Reading an antibody interface against a DUF4878 lipoprotein

A phenylalanine sits on a loop of our target, between a cysteine and an aspartate, offering an aromatic ring beside a negative charge. The target is a DUF4878 domain-containing lipoprotein from Arcobacteraceae, possibly just one domain of it, and the binder is an antibody Fv. Every structure and outcome here is computed, with no measured affinity behind it.

The target: MKTTIKVSILALSSAILFTACGGESPKDATEKFYNSLKNGDVATFKKYSTDSTQRLMGLTFTMGCFDKDLKQENELSACMKTIFKDLNSFKVVDVKENSKVNATVIVEEKTKDNVKNNILELEKLEDQWKVSINK

The starting design: VH: EVQLVESGGGLVQPGGSLRLSCAASGFTYGVLFLHWVRQAPGKGLEWVARIYEPEGTTRYADSVKGRFTISADTSKNTAYLQMNSLRAEDTAVYYCARTYSTPNQISRYLAYWGQGTLVTVSS VL: DIQMTQSPSSLSASVGDRVTITCRASQDVSLLELKMLAWYQQKPGKAPKLLIYWADTLQSGVPSRFSGSGSGTDFTLTISSLQPEDFATYYCQQQFSIPLTFGQGTKVEIK

Numbering runs sequentially along each chain, not by an antibody scheme. That phenylalanine is target F66, and the heavy chain meets it and neighbouring D67. The light chain, chiefly through CDR-L1, lies along a helical stretch running from target D51 to T62. Each mutant is built on the current lead, the best design so far, and compared with it.

Heavy-chain E53, in CDR-H2, has no steady contact with the target. Is complex formation favoured or disfavoured by heavy-chain E53A?

Result: Neither; predicted binding is about the same. The alanine makes no steady contact either, so this charge probably matters little to the interface. The starting design stays the lead.

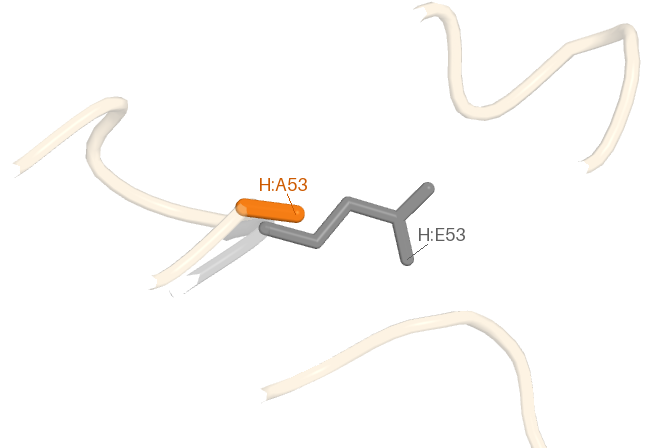
Heavy-chain E53A, with no target residue near enough to draw; close-ups show the old side chain in gray, the new one in orange and target residues in blue. Dashes in these pictures mark polar contacts in a single prediction; only those that persist from model to model count as bonds in the text.

Light-chain L34, in CDR-L1, rests against target R55, G58 and L59. With light-chain L34F, would you expect a stronger or weaker binder?

Result: Far weaker, by prediction, and the swap is discarded. No reliable pose emerges, so we have no new contacts to inspect. A glycine lets a neighbour come close to the helix, and a rigid ring may be too large for that close fit.

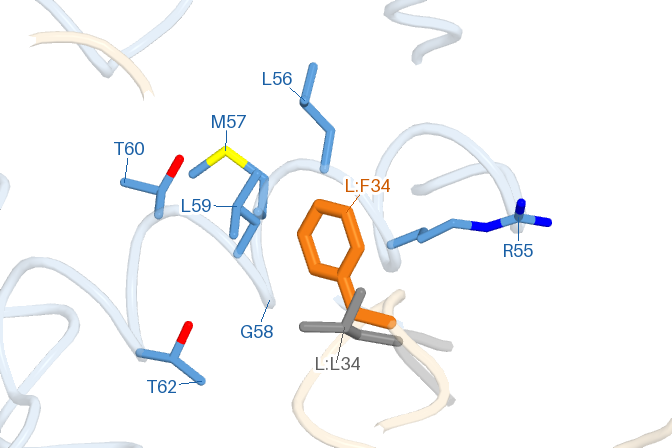
Light-chain L34F, laid onto the earlier pose, with target R55, G58, L59 and T62.

Light-chain L34I puts an isomer of leucine against the same target R55, G58 and L59. Would dropping it mean missing a better binder?

Result: No; predicted binding falls sharply, and the pose is again uncertain. Size cannot explain this one. Isoleucine branches nearer the backbone, which suggests that the spot reads shape as well as greasiness. The leucine stays.

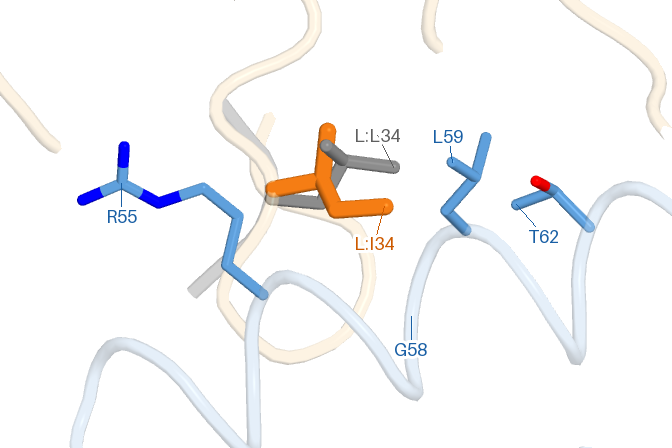
Light-chain L34I, laid onto the earlier pose, with target R55, G58, L59 and T62.

Next door, light-chain E33 lies against target D51, Q54 and R55, its negative charge close to that of D51. Is light-chain E33K an upgrade or a downgrade?

Result: A predicted upgrade, and the new lead. The lysine keeps those neighbours and forms a salt bridge with target D51, so the likely gain is repulsion turned into attraction. Elsewhere, heavy-chain L32 meets target F66 and heavy-chain I106 meets target M63, while light-chain L34 loses touch with target G58.

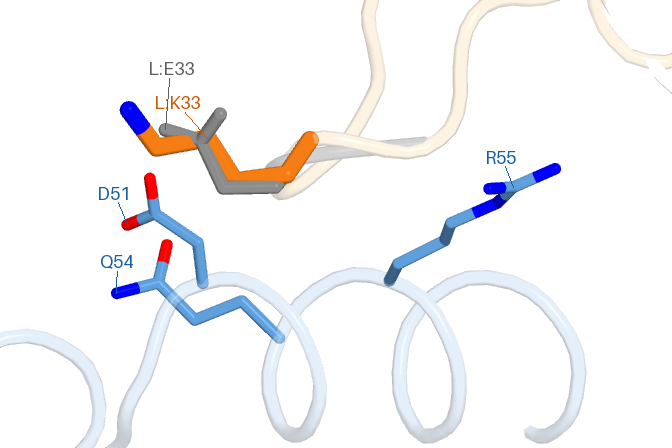
Light-chain E33K with target D51, Q54 and R55.

Light-chain L32 nestles among target F45, K46, Q54, G58, F61 and L76, and its backbone hydrogen-bonds to that of target R55. Light-chain K33 holds the bridge to target D51. Does light-chain L32F/K33D gain or lose affinity?

Result: It loses a great deal of predicted affinity and is set aside. No dependable pose is found. The ring may crowd its pocket, and the aspartate would put like charges together again, but this mutant cannot divide the blame.

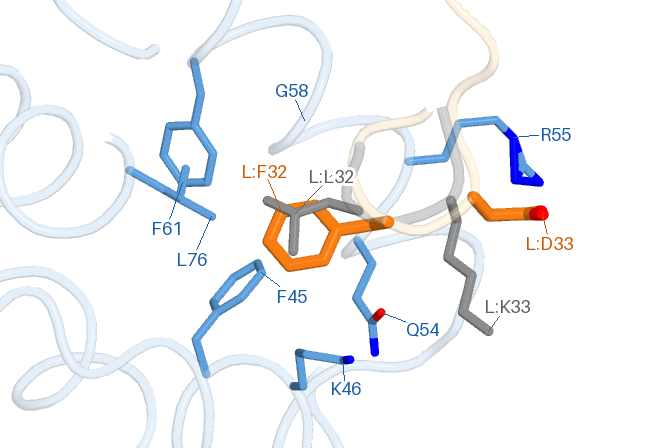
Light-chain L32F/K33D with target F45, K46, Q54, R55, G58, F61 and L76.

In the current lead, light-chain L34 touches target R55 and L59. With lysine now beside it, is complex formation favoured or disfavoured by light-chain L34F?

Result: Strongly disfavoured in the prediction, with no trustworthy pose. The same answer in both backgrounds points to a local misfit that the neighbouring salt bridge cannot offset. The lead is unchanged.

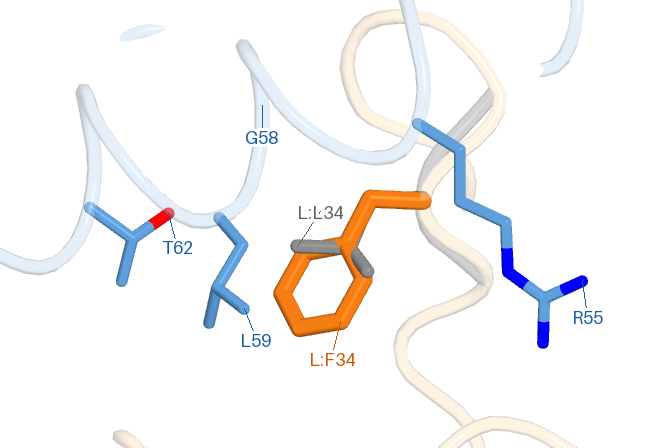
Light-chain L34F, made in the lysine-bearing lead, with target R55, G58, L59 and T62.

Light-chain K33 both pairs with target D51 and lies along target Q54 and R55. Would light-chain K33L, which offers hydrocarbon without charge, make a stronger or weaker binder?

Result: A much weaker one is predicted, and the complex has no settled arrangement. Leucine cannot form the salt bridge, and hydrophobic bulk appears to be no substitute among these polar neighbours. We keep the lysine.

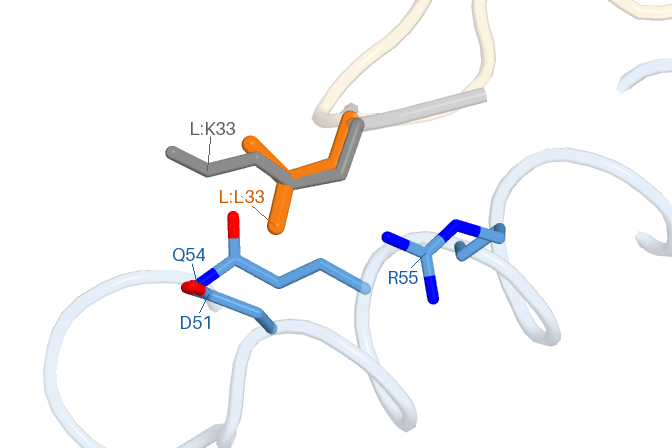
Light-chain K33L with target D51, Q54 and R55.

Return to light-chain L32, in its pocket by target F45, F61 and L76. If we passed over light-chain L32A, would we miss a better binder?

Result: No; computed binding drops steeply, without a reliable pose, so the leucine remains. Alanine could still make a backbone hydrogen bond, but it would leave much of the pocket empty. The side chain's filling of that space is probably what counts.

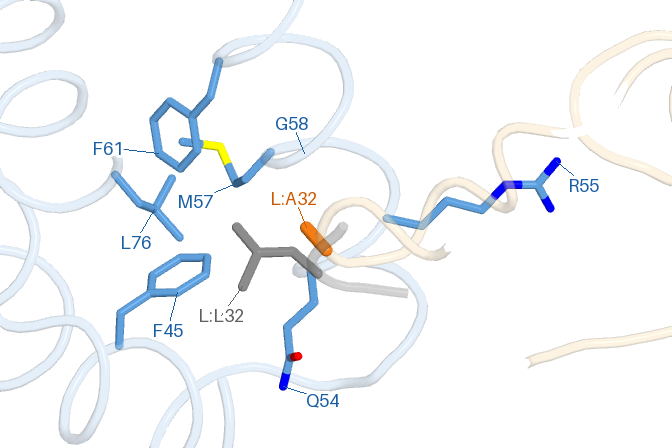
Light-chain L32A, laid onto the earlier pose, with target F45, Q54, G58, F61 and L76.

Light-chain L34Y offers target R55 and L59, the leucine's neighbours, a ring tipped with a hydroxyl. Is that an upgrade or a downgrade?

Result: A large predicted downgrade, not carried forward. The pose is unresolved, and the hydroxyl brings no rescue. Taken with phenylalanine and isoleucine, tyrosine suggests that this place on the helix suits leucine's particular outline.

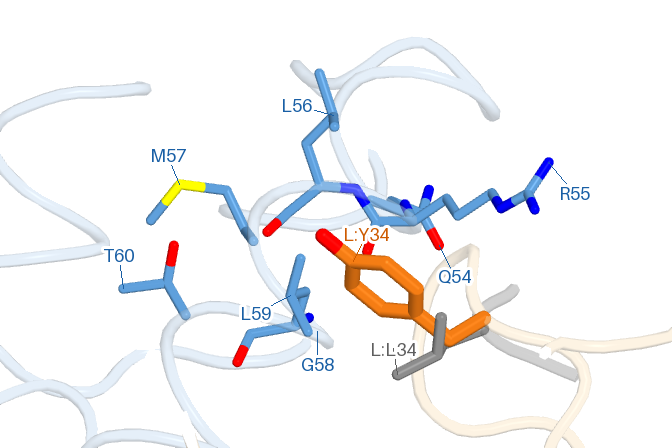
Light-chain L34Y, laid onto the earlier pose, with target Q54, R55, G58 and L59.

Light-chain K33N sets a short, neutral amide where lysine reaches target D51, Q54 and R55. Does this mutant gain or lose affinity?

Result: It loses heavily in predicted affinity, and the lead stands. Asparagine still touches target D51, but the salt bridge and the contacts with Q54 and R55 are gone, and heavy-chain L32 leaves target F66. Polarity alone seems insufficient without lysine's reach and charge.

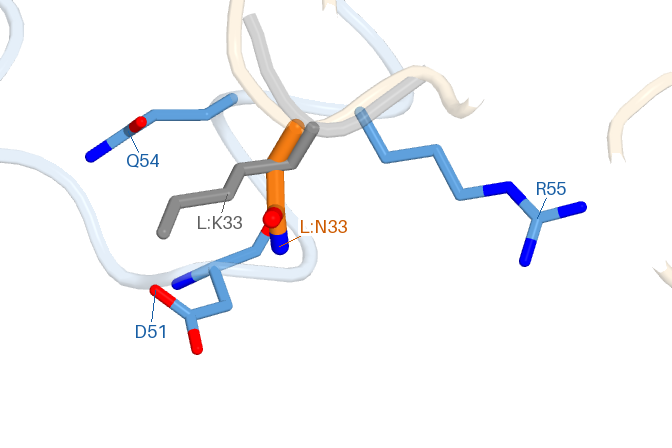
Light-chain K33N with target D51, Q54 and R55.

Light-chain L32 has aromatic company in target F45 and F61. Is complex formation favoured or disfavoured by light-chain L32W?

Result: Heavily disfavoured, as modelled, and left behind with no credible pose. Tryptophan probably overfills the pocket that alanine underfills. Aromatic neighbours do not guarantee room for another ring.

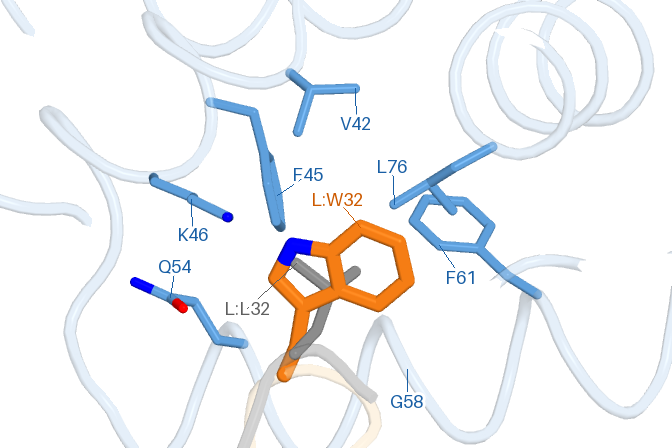
Light-chain L32W with target V42, F45, K46, F61 and L76.

Heavy-chain Q105, in CDR-H3, only grazes target M63, and light-chain I98, in CDR-L3, has no steady target contact. Would heavy-chain Q105G/light-chain I98W be a stronger or weaker binder?

Result: Stronger, by prediction, and the pair joins the lead. The tryptophan hydrogen-bonds to the backbone of target F66, while the glycine brushes target T62 and M63. The pose shifts: heavy-chain R59 gains a salt bridge with target D67, heavy-chain E55 no longer sits near that like charge, and light-chain L31 gains contact with target G58 and F61. Heavy-chain L32 and I106 give up their hold on target F66 and M63, respectively. The indole may anchor the target's loop and the glycine may allow the resettling, but neither swap is tested alone, so the credit stays with the pair.

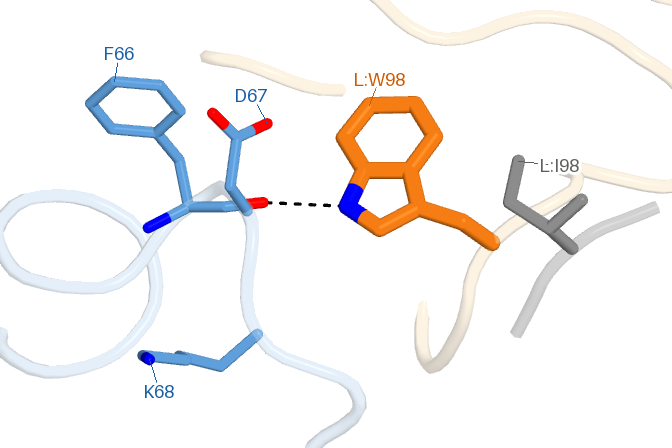
Light-chain I98W, from the mutant that also carries heavy-chain Q105G, with target F66, D67 and K68.

In this shifted pose, light-chain K33 still bridges to target D51 and lies along target Q54 and R55. Would leaving out light-chain K33A cost us a better binder?

Result: No; the mutant is predicted to bind far worse, with no reliable pose. Alanine removes both charge and reach, and the new contacts elsewhere apparently cannot compensate. The lysine stays.

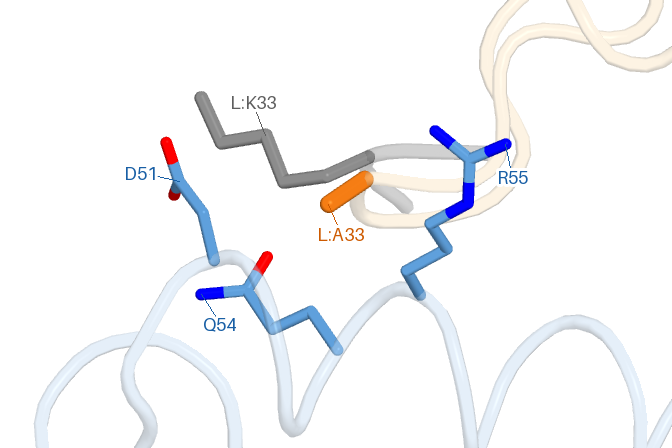
Light-chain K33A with target D51, Q54 and R55.

Heavy-chain I106, in CDR-H3, now only skims target M63. Is heavy-chain I106T an upgrade or a downgrade?

Result: An upgrade in predicted binding, and it is carried into the lead. The threonine settles against target T62. A smaller, more polar side chain may suit that threonine neighbour better, though the contacts alone say little about why.

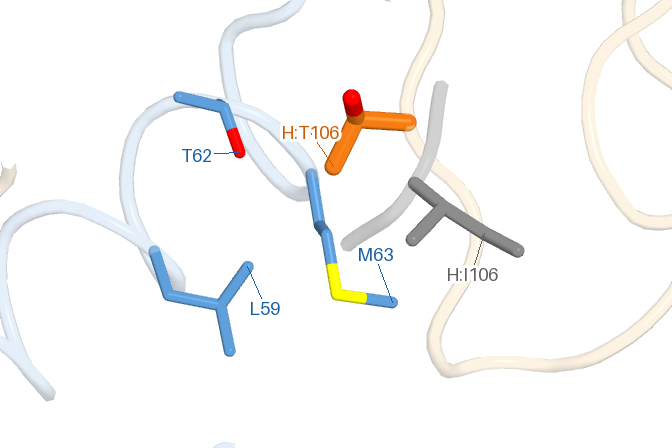
Heavy-chain I106T with target L59, T62 and M63.

Heavy-chain R108, also in CDR-H3, hydrogen-bonds to the backbone of target F66. Does heavy-chain R108W gain or lose affinity?

Result: It loses predicted affinity, and the arginine is kept. The tryptophan lies against target T62, M63 and F66, but the hydrogen bond is gone. Broader contact seems not to repay the loss of a well-placed polar one.

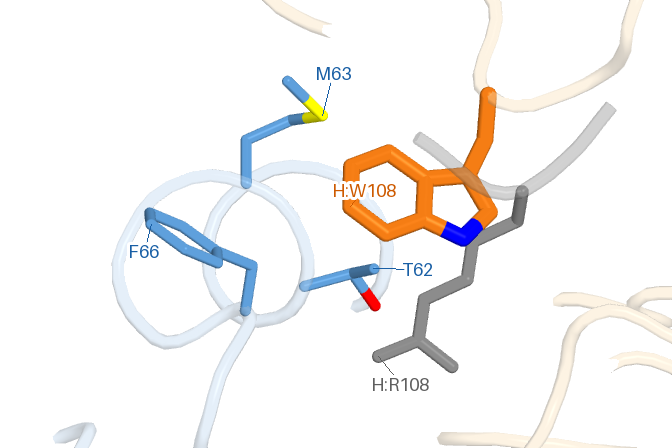
Heavy-chain R108W, with the old binder laid onto the new pose, beside target T62, M63 and F66.

The best design overall carries light-chain E33K/I98W and heavy-chain Q105G/I106T. It is predicted to bind far better than the start, with a confidently modelled interface.

Its sequence: VH: EVQLVESGGGLVQPGGSLRLSCAASGFTYGVLFLHWVRQAPGKGLEWVARIYEPEGTTRYADSVKGRFTISADTSKNTAYLQMNSLRAEDTAVYYCARTYSTPNGTSRYLAYWGQGTLVTVSS VL: DIQMTQSPSSLSASVGDRVTITCRASQDVSLLKLKMLAWYQQKPGKAPKLLIYWADTLQSGVPSRFSGSGSGTDFTLTISSLQPEDFATYYCQQQFSWPLTFGQGTKVEIK

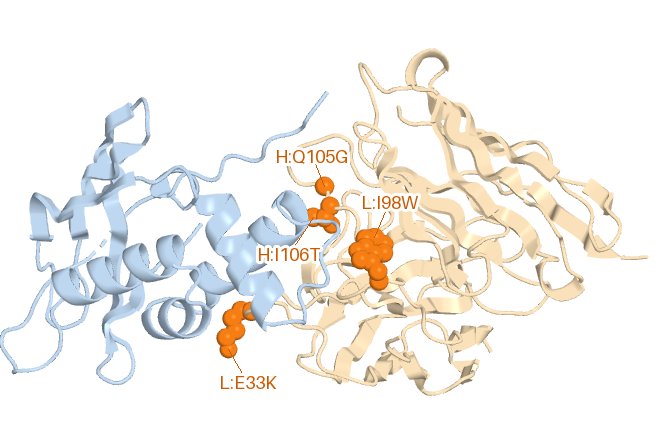
The final complex, with the target in pale blue, the binder in pale orange and the side chains that differ from the start as orange spheres.

So what does this target want? Along its helices, the predictions favour an exacting CDR-L1: leucine at light-chain 32 for the pocket by target F61, a long positive side chain at light-chain 33 for target D51, and leucine at light-chain 34 against target G58 and L59. Light-chain L31, M36, W54 and F96 add nonpolar contact around them, though none is varied here.

At the target's loop, the predictions favour hydrogen-bond donors for the F66 backbone, supplied by heavy-chain R108 and light-chain W98, the latter tested only alongside heavy-chain G105. In the model, heavy-chain F33 and Y52 lie against target F66, and heavy-chain R50 and R59 pair with target D67. Near target T62, threonine is preferred to isoleucine at heavy-chain 106.

The predictions argue against rings at light-chain 32 or 34, alanine at 32, isoleucine at 34, acidic or neutral side chains at 33, and trading the hydrogen bond of heavy-chain R108 for bulk.